User: What is the target, and where does the binder sit on it? Here are the sequences.

Target: TKVEAENMKIGGTYAGKISAPFDGVALYANADYVSYSQYFANSTHNISVRGASSNAGTAKVDLVIGGVTVGSFNFTGKTPTVQTLSNITHATGDQEIKLALTSDDGTWDAYVDFIEFS

Starting binder: NFGGPNGADAADELRHRGLKLLEKIKREGENASREDIQELIEVAEEFLANEEEVLSHLPEPQQRIMRDVVELARQLQ

Reply: The target is the CBM6 carbohydrate-binding domain of arabinoxylan arabinofuranohydrolase from Paenibacillus polymyxa. The site is mostly loops, presenting the aromatic residues Tyr14, Tyr28 and Trp108 and the charged Lys78 and Asp109. The 77-residue minibinder faces it with helices 1 and 3. Every structure and outcome here comes from prediction, and none has been measured.

User: What's the verdict on K20R/K26V/L58F/P59F?

Reply: Favourable: predicted binding improves, and this variant becomes the baseline. In binder helix 1, Lys20 only grazes target Thr107, whereas Arg20 hydrogen-bonds to the backbone of target Tyr28. Binder positions 26 and 58 make no lasting contact before or after. In the binder's loop, Pro59 brushes target Tyr28, while Phe59 has no steady partner in this model. Binder Gln62 also loses its hydrogen bond to that tyrosine.

Arginine's reach and extra hydrogen-bond donors may help, but the replacements arrive together, so none can take the credit.

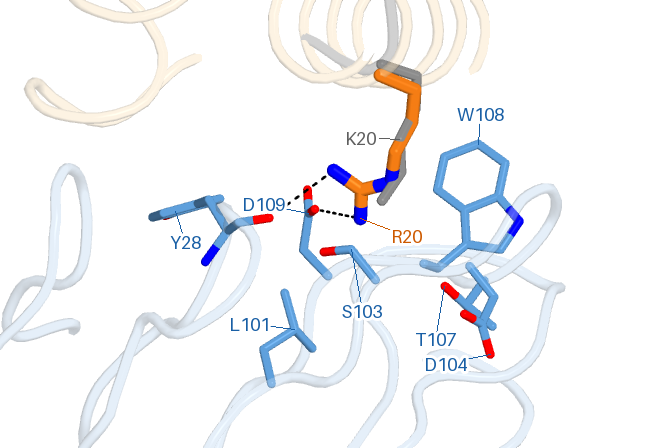
K20R is shown near target Tyr28, Thr107 and Asp109, with the old side chain gray, the new one orange and target residues blue. These views use one predicted model apiece and draw its polar contacts as dashes; the text counts only contacts that most of the models share.

User: Tell me plainly whether P61Q helps or harms binding.

Reply: It harms predicted binding severely, so the baseline stays. Pro61, in binder helix 3, rests against target Tyr28, and with glutamine there the binder cannot be placed with confidence. Proline's rigid ring may suit the aromatic surface or steady the helix, but there are no reliable new contacts to explain the drop.

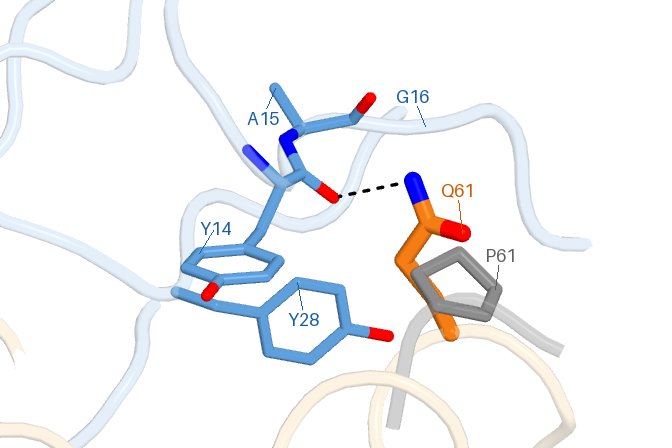
P61Q is shown with target Tyr14, Ala15, Gly16 and Tyr28.

User: Hypothetically, would D12W/R20W make this binder worse or better?

Reply: Far worse, by prediction, and the variant is dropped. In the baseline, binder Asp12 skims target Ser54, Asn55 and Trp108, and binder Arg20 bonds to the backbone of target Tyr28. With both tryptophans, no trustworthy arrangement emerges. The bulky rings may crowd the interface, or the loss of arginine's bond may matter; the two replacements cannot be judged separately.

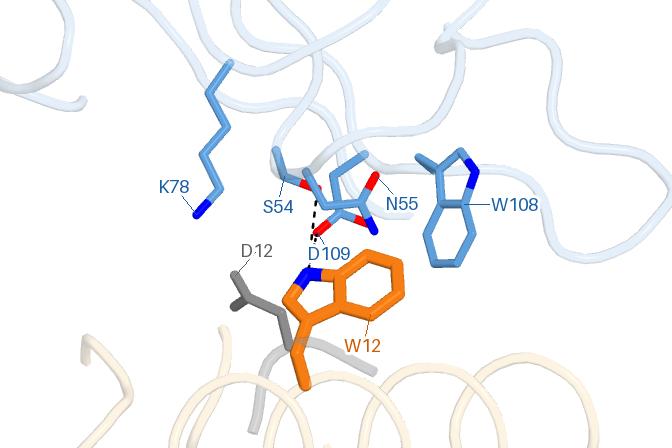
D12W is shown with target Ser54, Asn55, Lys78, Trp108 and Asp109.

User: Is R15N a good idea or a bad idea for binding?

Reply: A good idea, narrowly: predicted affinity rises slightly, and Asn15 joins the baseline. Arg15, in binder helix 1, lies against target Tyr28 and forms a salt bridge with target Asp109, while Asn15 holds no steady contact.

Those losses don't explain a gain. However, binder Arg20 pairs with target Asp109 in the new baseline, so the shorter, neutral side chain may relieve competition between the arginines.

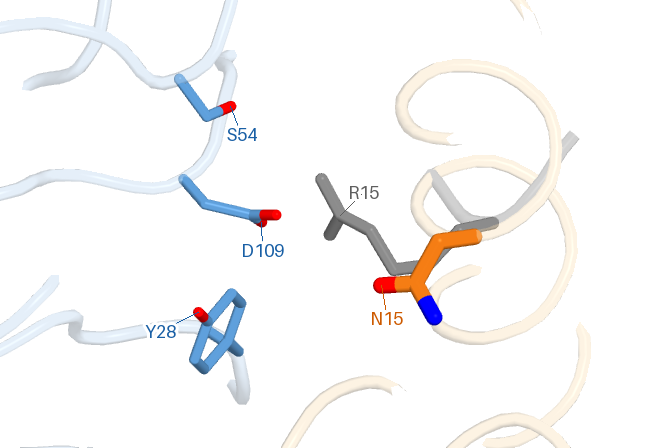
R15N is shown with target Tyr28, Ser54 and Asp109.

User: Any binding benefit from D9T?

Reply: None. It's a predicted liability, so Asp9 stays. This aspartate in binder helix 1 forms a salt bridge with target Lys78, whereas uncharged threonine finds no lasting partner. Binder Arg20 gains a hydrogen bond to target Ser103, which apparently does not make up for the missing charge pair.

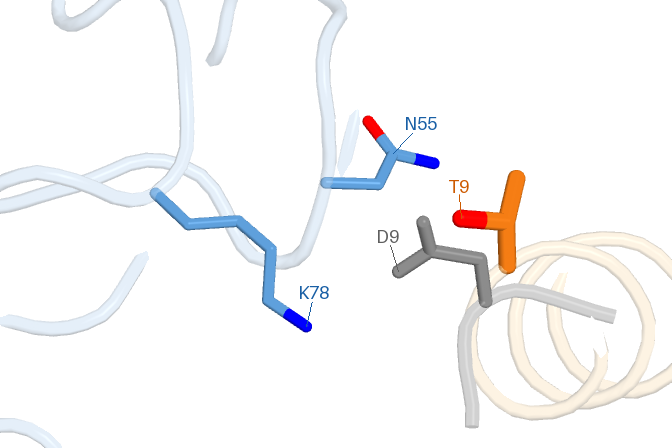
D9T is shown with target Asn55 and Lys78.

User: Does D9L improve binding, or is it a liability?

Reply: It's a liability in the prediction, and is not kept. Leucine also gives up the salt bridge to target Lys78 and makes no steady contact. Binder Arg20 leaves the target's Tyr28 backbone and Asp109 to pair with its Asp104, and binder Leu22 settles against target Tyr14. Since a polar and a hydrophobic replacement both do worse, the negative charge at binder position 9 is probably what counts.

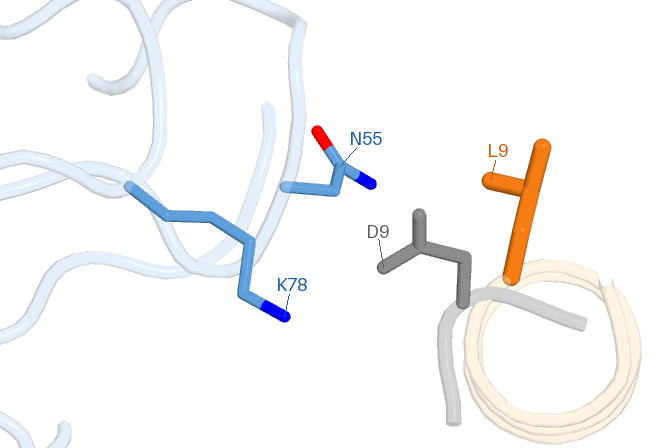
D9L is shown with target Asn55 and Lys78.

User: What's the verdict on N15L?

Reply: Unfavourable, with weaker predicted binding, so Asn15 remains. Where the binder's asparagine has no steady contact, leucine just reaches target Asp109. Binder Leu22 and Pro61 gain contact with target Tyr14 and Gly16 respectively, but binder Leu19 comes off target Ala29. A greasy side chain is a poor neighbour for a carboxylate. With arginine also trailing asparagine, this position may prefer something small and polar.

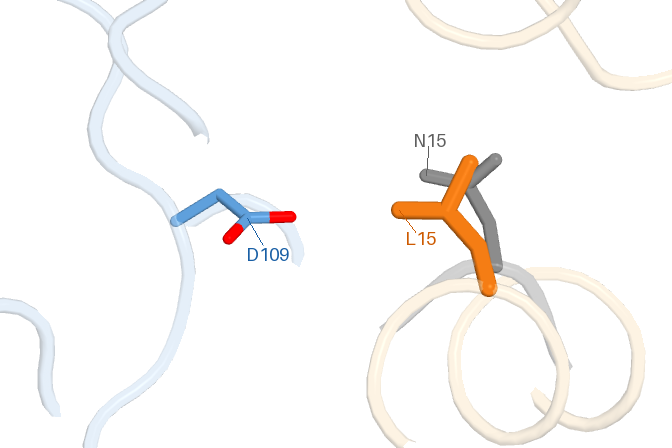
N15L is shown with target Asp109.

User: Tell me plainly whether F59V helps or harms.

Reply: Neither, really. Predicted binding is about the same, and the baseline keeps Phe59. In the current baseline, this binder loop residue lies on target Ile18 and Ala20, while the smaller valine only brushes target Tyr28. Binder Glu13 gains a hydrogen bond to target Asn55, and binder Leu19 loses its contact with target Ala29. The phenyl ring's packing seems either dispensable or offset by shifts elsewhere.

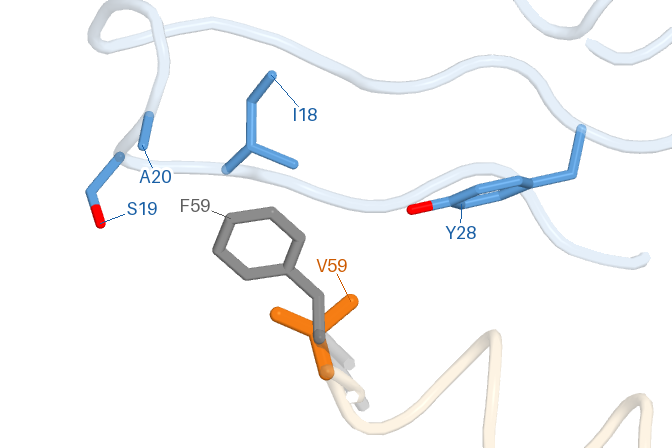
F59V is shown with target Ile18, Ser19, Ala20 and Tyr28.

User: Would R64E make the binder worse or better?

Reply: Slightly worse, as modelled, so Arg64 stays. From binder helix 3, it leans on target Tyr14 and hydrogen-bonds to the backbone of target Thr13. Glutamate keeps the ring contact but cannot donate that bond, which may account for the small cost.

Other shifts blur the explanation: binder Arg20 trades target Tyr28 and Asp109 for target Ser103, and binder Pro61 gains contact with target Gly16.

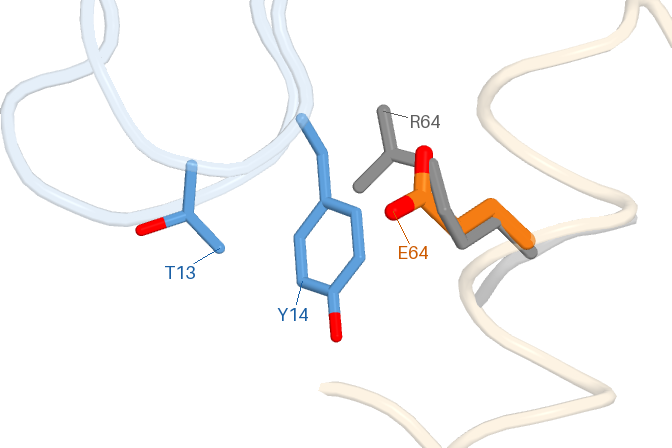
R64E is shown with target Thr13 and Tyr14.

User: E13D/E60P/M66F/E71K: good idea or bad idea?

Reply: Bad idea; predicted binding drops, and none of these is carried forward. Binder Glu13 grazes target Trp108, and Asp13 grazes both that ring and target Asn55. The other positions, all in binder helix 3, have no steady target contact before or after.

Binder Asp12 gains a salt bridge to target Lys78, and binder Arg20 and Gln62 gain hydrogen bonds to the target's Ser103 backbone and Tyr28 respectively. Binder Leu19 loses target Ala29. These contacts don't clearly explain the decline, and no single replacement can be blamed.

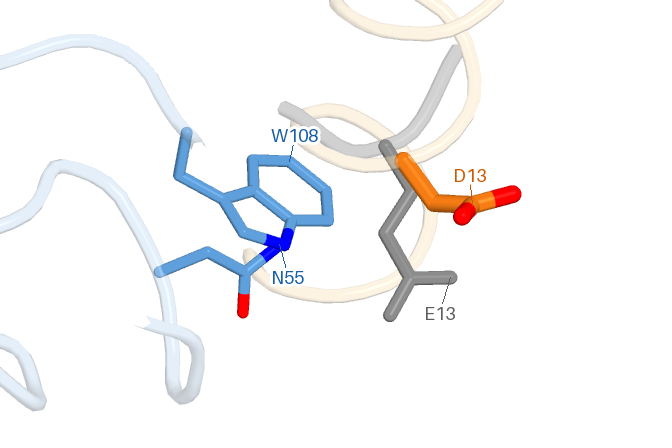
E13D is shown with target Asn55 and Trp108.

User: Any binding benefit from F47M/P61Q?

Reply: Yes, a predicted benefit, and both replacements enter the baseline. Binder Pro61 rests only on target Tyr28. Gln61 lies against target Tyr14, Gly16 and Tyr28 and hydrogen-bonds to the backbone of target Gly16 and Lys17. An amide suits exposed backbone because it both donates and accepts hydrogen bonds. Position 47, in binder helix 2, has no steady target contact with either side chain.

Yet P61Q alone does far worse on the earlier baseline. This variant differs from that one by both Met47 and Asn15, so either or both may let the glutamine fit.

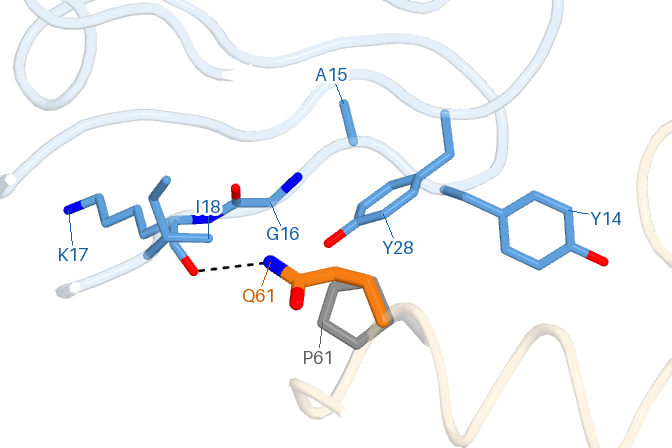
P61Q is shown with target Tyr14, Gly16, Lys17 and Tyr28.

User: Does L22V improve binding, or is it a liability?

Reply: Neither; it's predicted to be neutral, and Leu22 stays. This leucine in binder helix 1 only skims target Tyr14, and the shorter valine has no lasting contact. Binder Gln61 gains a hydrogen bond to target Tyr28 while slipping off target Tyr14. Binder position 22 appears peripheral.

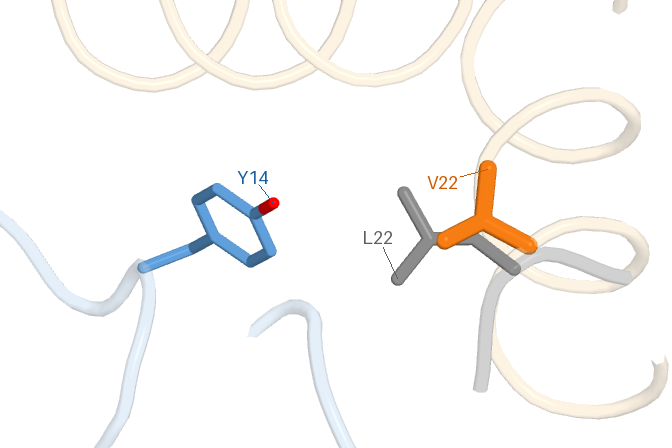
L22V is shown with target Tyr14.

User: What's the verdict on Q62W?

Reply: Strongly unfavourable, with much weaker predicted binding, so the baseline stands. Gln62, in binder helix 3, sits against target Tyr28, and with tryptophan there is no dependable placement of the binder. The large ring may not fit beside that tyrosine, though no reliable new contacts can confirm it.

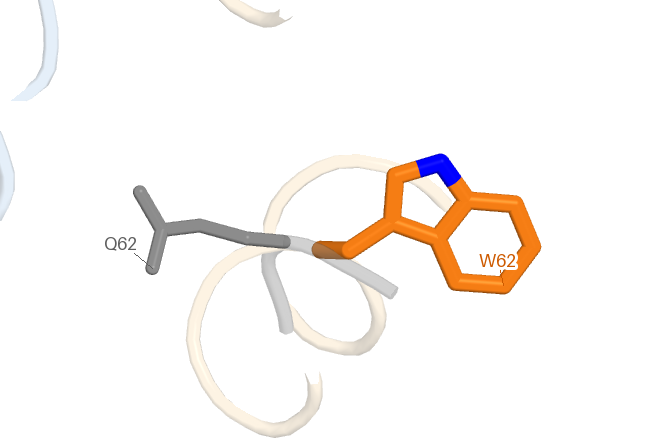
Q62W is shown with the old binder laid onto the new pose and no target residue close enough to draw.

User: Does D12Q help or harm?

Reply: Neither, really. Computed binding is about level, so Asp12 remains. The binder's aspartate lightly touches target Ser54 and Trp108, whereas glutamine brushes target Tyr111. Binder Asp9 adds packing against target Lys78, and binder His16 bonds to the backbone of target Thr107. Meanwhile, binder Phe59 loses its packing against target Ala20, as do binder Gln61 and Asp68 against target Tyr14. The gains and losses may cancel.

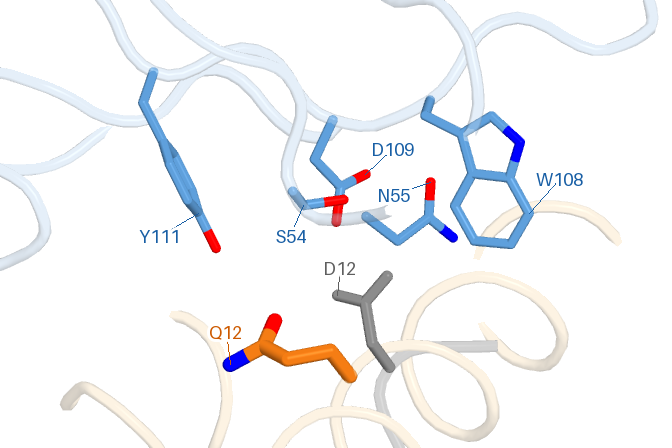
D12Q is shown with target Ser54, Trp108 and Tyr111.

User: Hypothetically, would D12L make binding worse or better?

Reply: Neither better nor worse in the prediction, and the baseline is unchanged. Binder Leu12 skims target Ser54 and Tyr111 instead of Ser54 and Trp108. Binder Arg20 swaps target Tyr28 and Asp109 for a hydrogen bond to target Ser103, and binder Gln61 leaves target Tyr14 and bonds to target Tyr28. Acidic, amide and hydrophobic side chains fare alike, suggesting that binder position 12 contributes little.

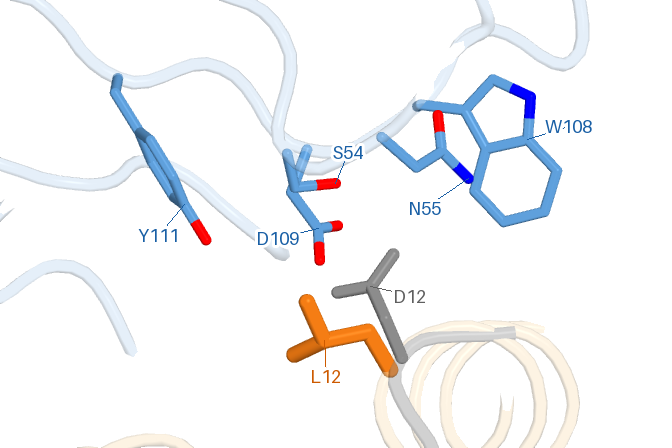
D12L is shown with target Ser54, Trp108 and Tyr111.

User: Which design is best overall?

Reply: The one carrying R15N/K20R/K26V/F47M/L58F/P59F/P61Q. Its predicted binding is far better than the starting binder's, with moderate confidence in the modelled interface.

Its sequence: NFGGPNGADAADELNHRGLRLLEKIVREGENASREDIQELIEVAEEMLANEEEVLSHFFEQQQRIMRDVVELARQLQ

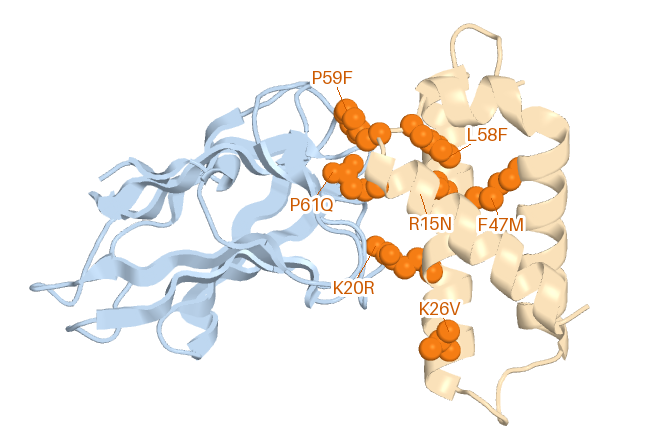
The whole final complex is shown with the target pale blue, the binder pale orange and the side chains that differ from the start as orange spheres.

User: What does this target want from a binder?

Reply: The predictions favour covering target Tyr14 and Tyr28 with hydrophobic side chains and surrounding them with polar ones. Binder Leu19 and Ile65 cover both rings, and binder Asp68 hydrogen-bonds to target Tyr14. Binder Glu13 and His16 lie on target Trp108, and binder Glu23 meets target Ala29 and Asn30. None of these is replaced on its own, so their importance is inferred from the model.

The variants point to an acid at binder position 9 for target Lys78 and, more mildly, to arginine at 64 for the target's Thr13 backbone and a small polar residue at 15. They also favour binder Arg20, reaching target Tyr28 and Asp109, and binder Gln61, bonding to the backbone of target Gly16 and Lys17. Both enter alongside other replacements, and the glutamine depends on its context. Binder positions 12, 22 and 59 tolerate the single replacements tried.

The predictions argue against removing the charge at binder position 9, or placing leucine at 15, tryptophan at 62, or tryptophans at 12 and 20 together.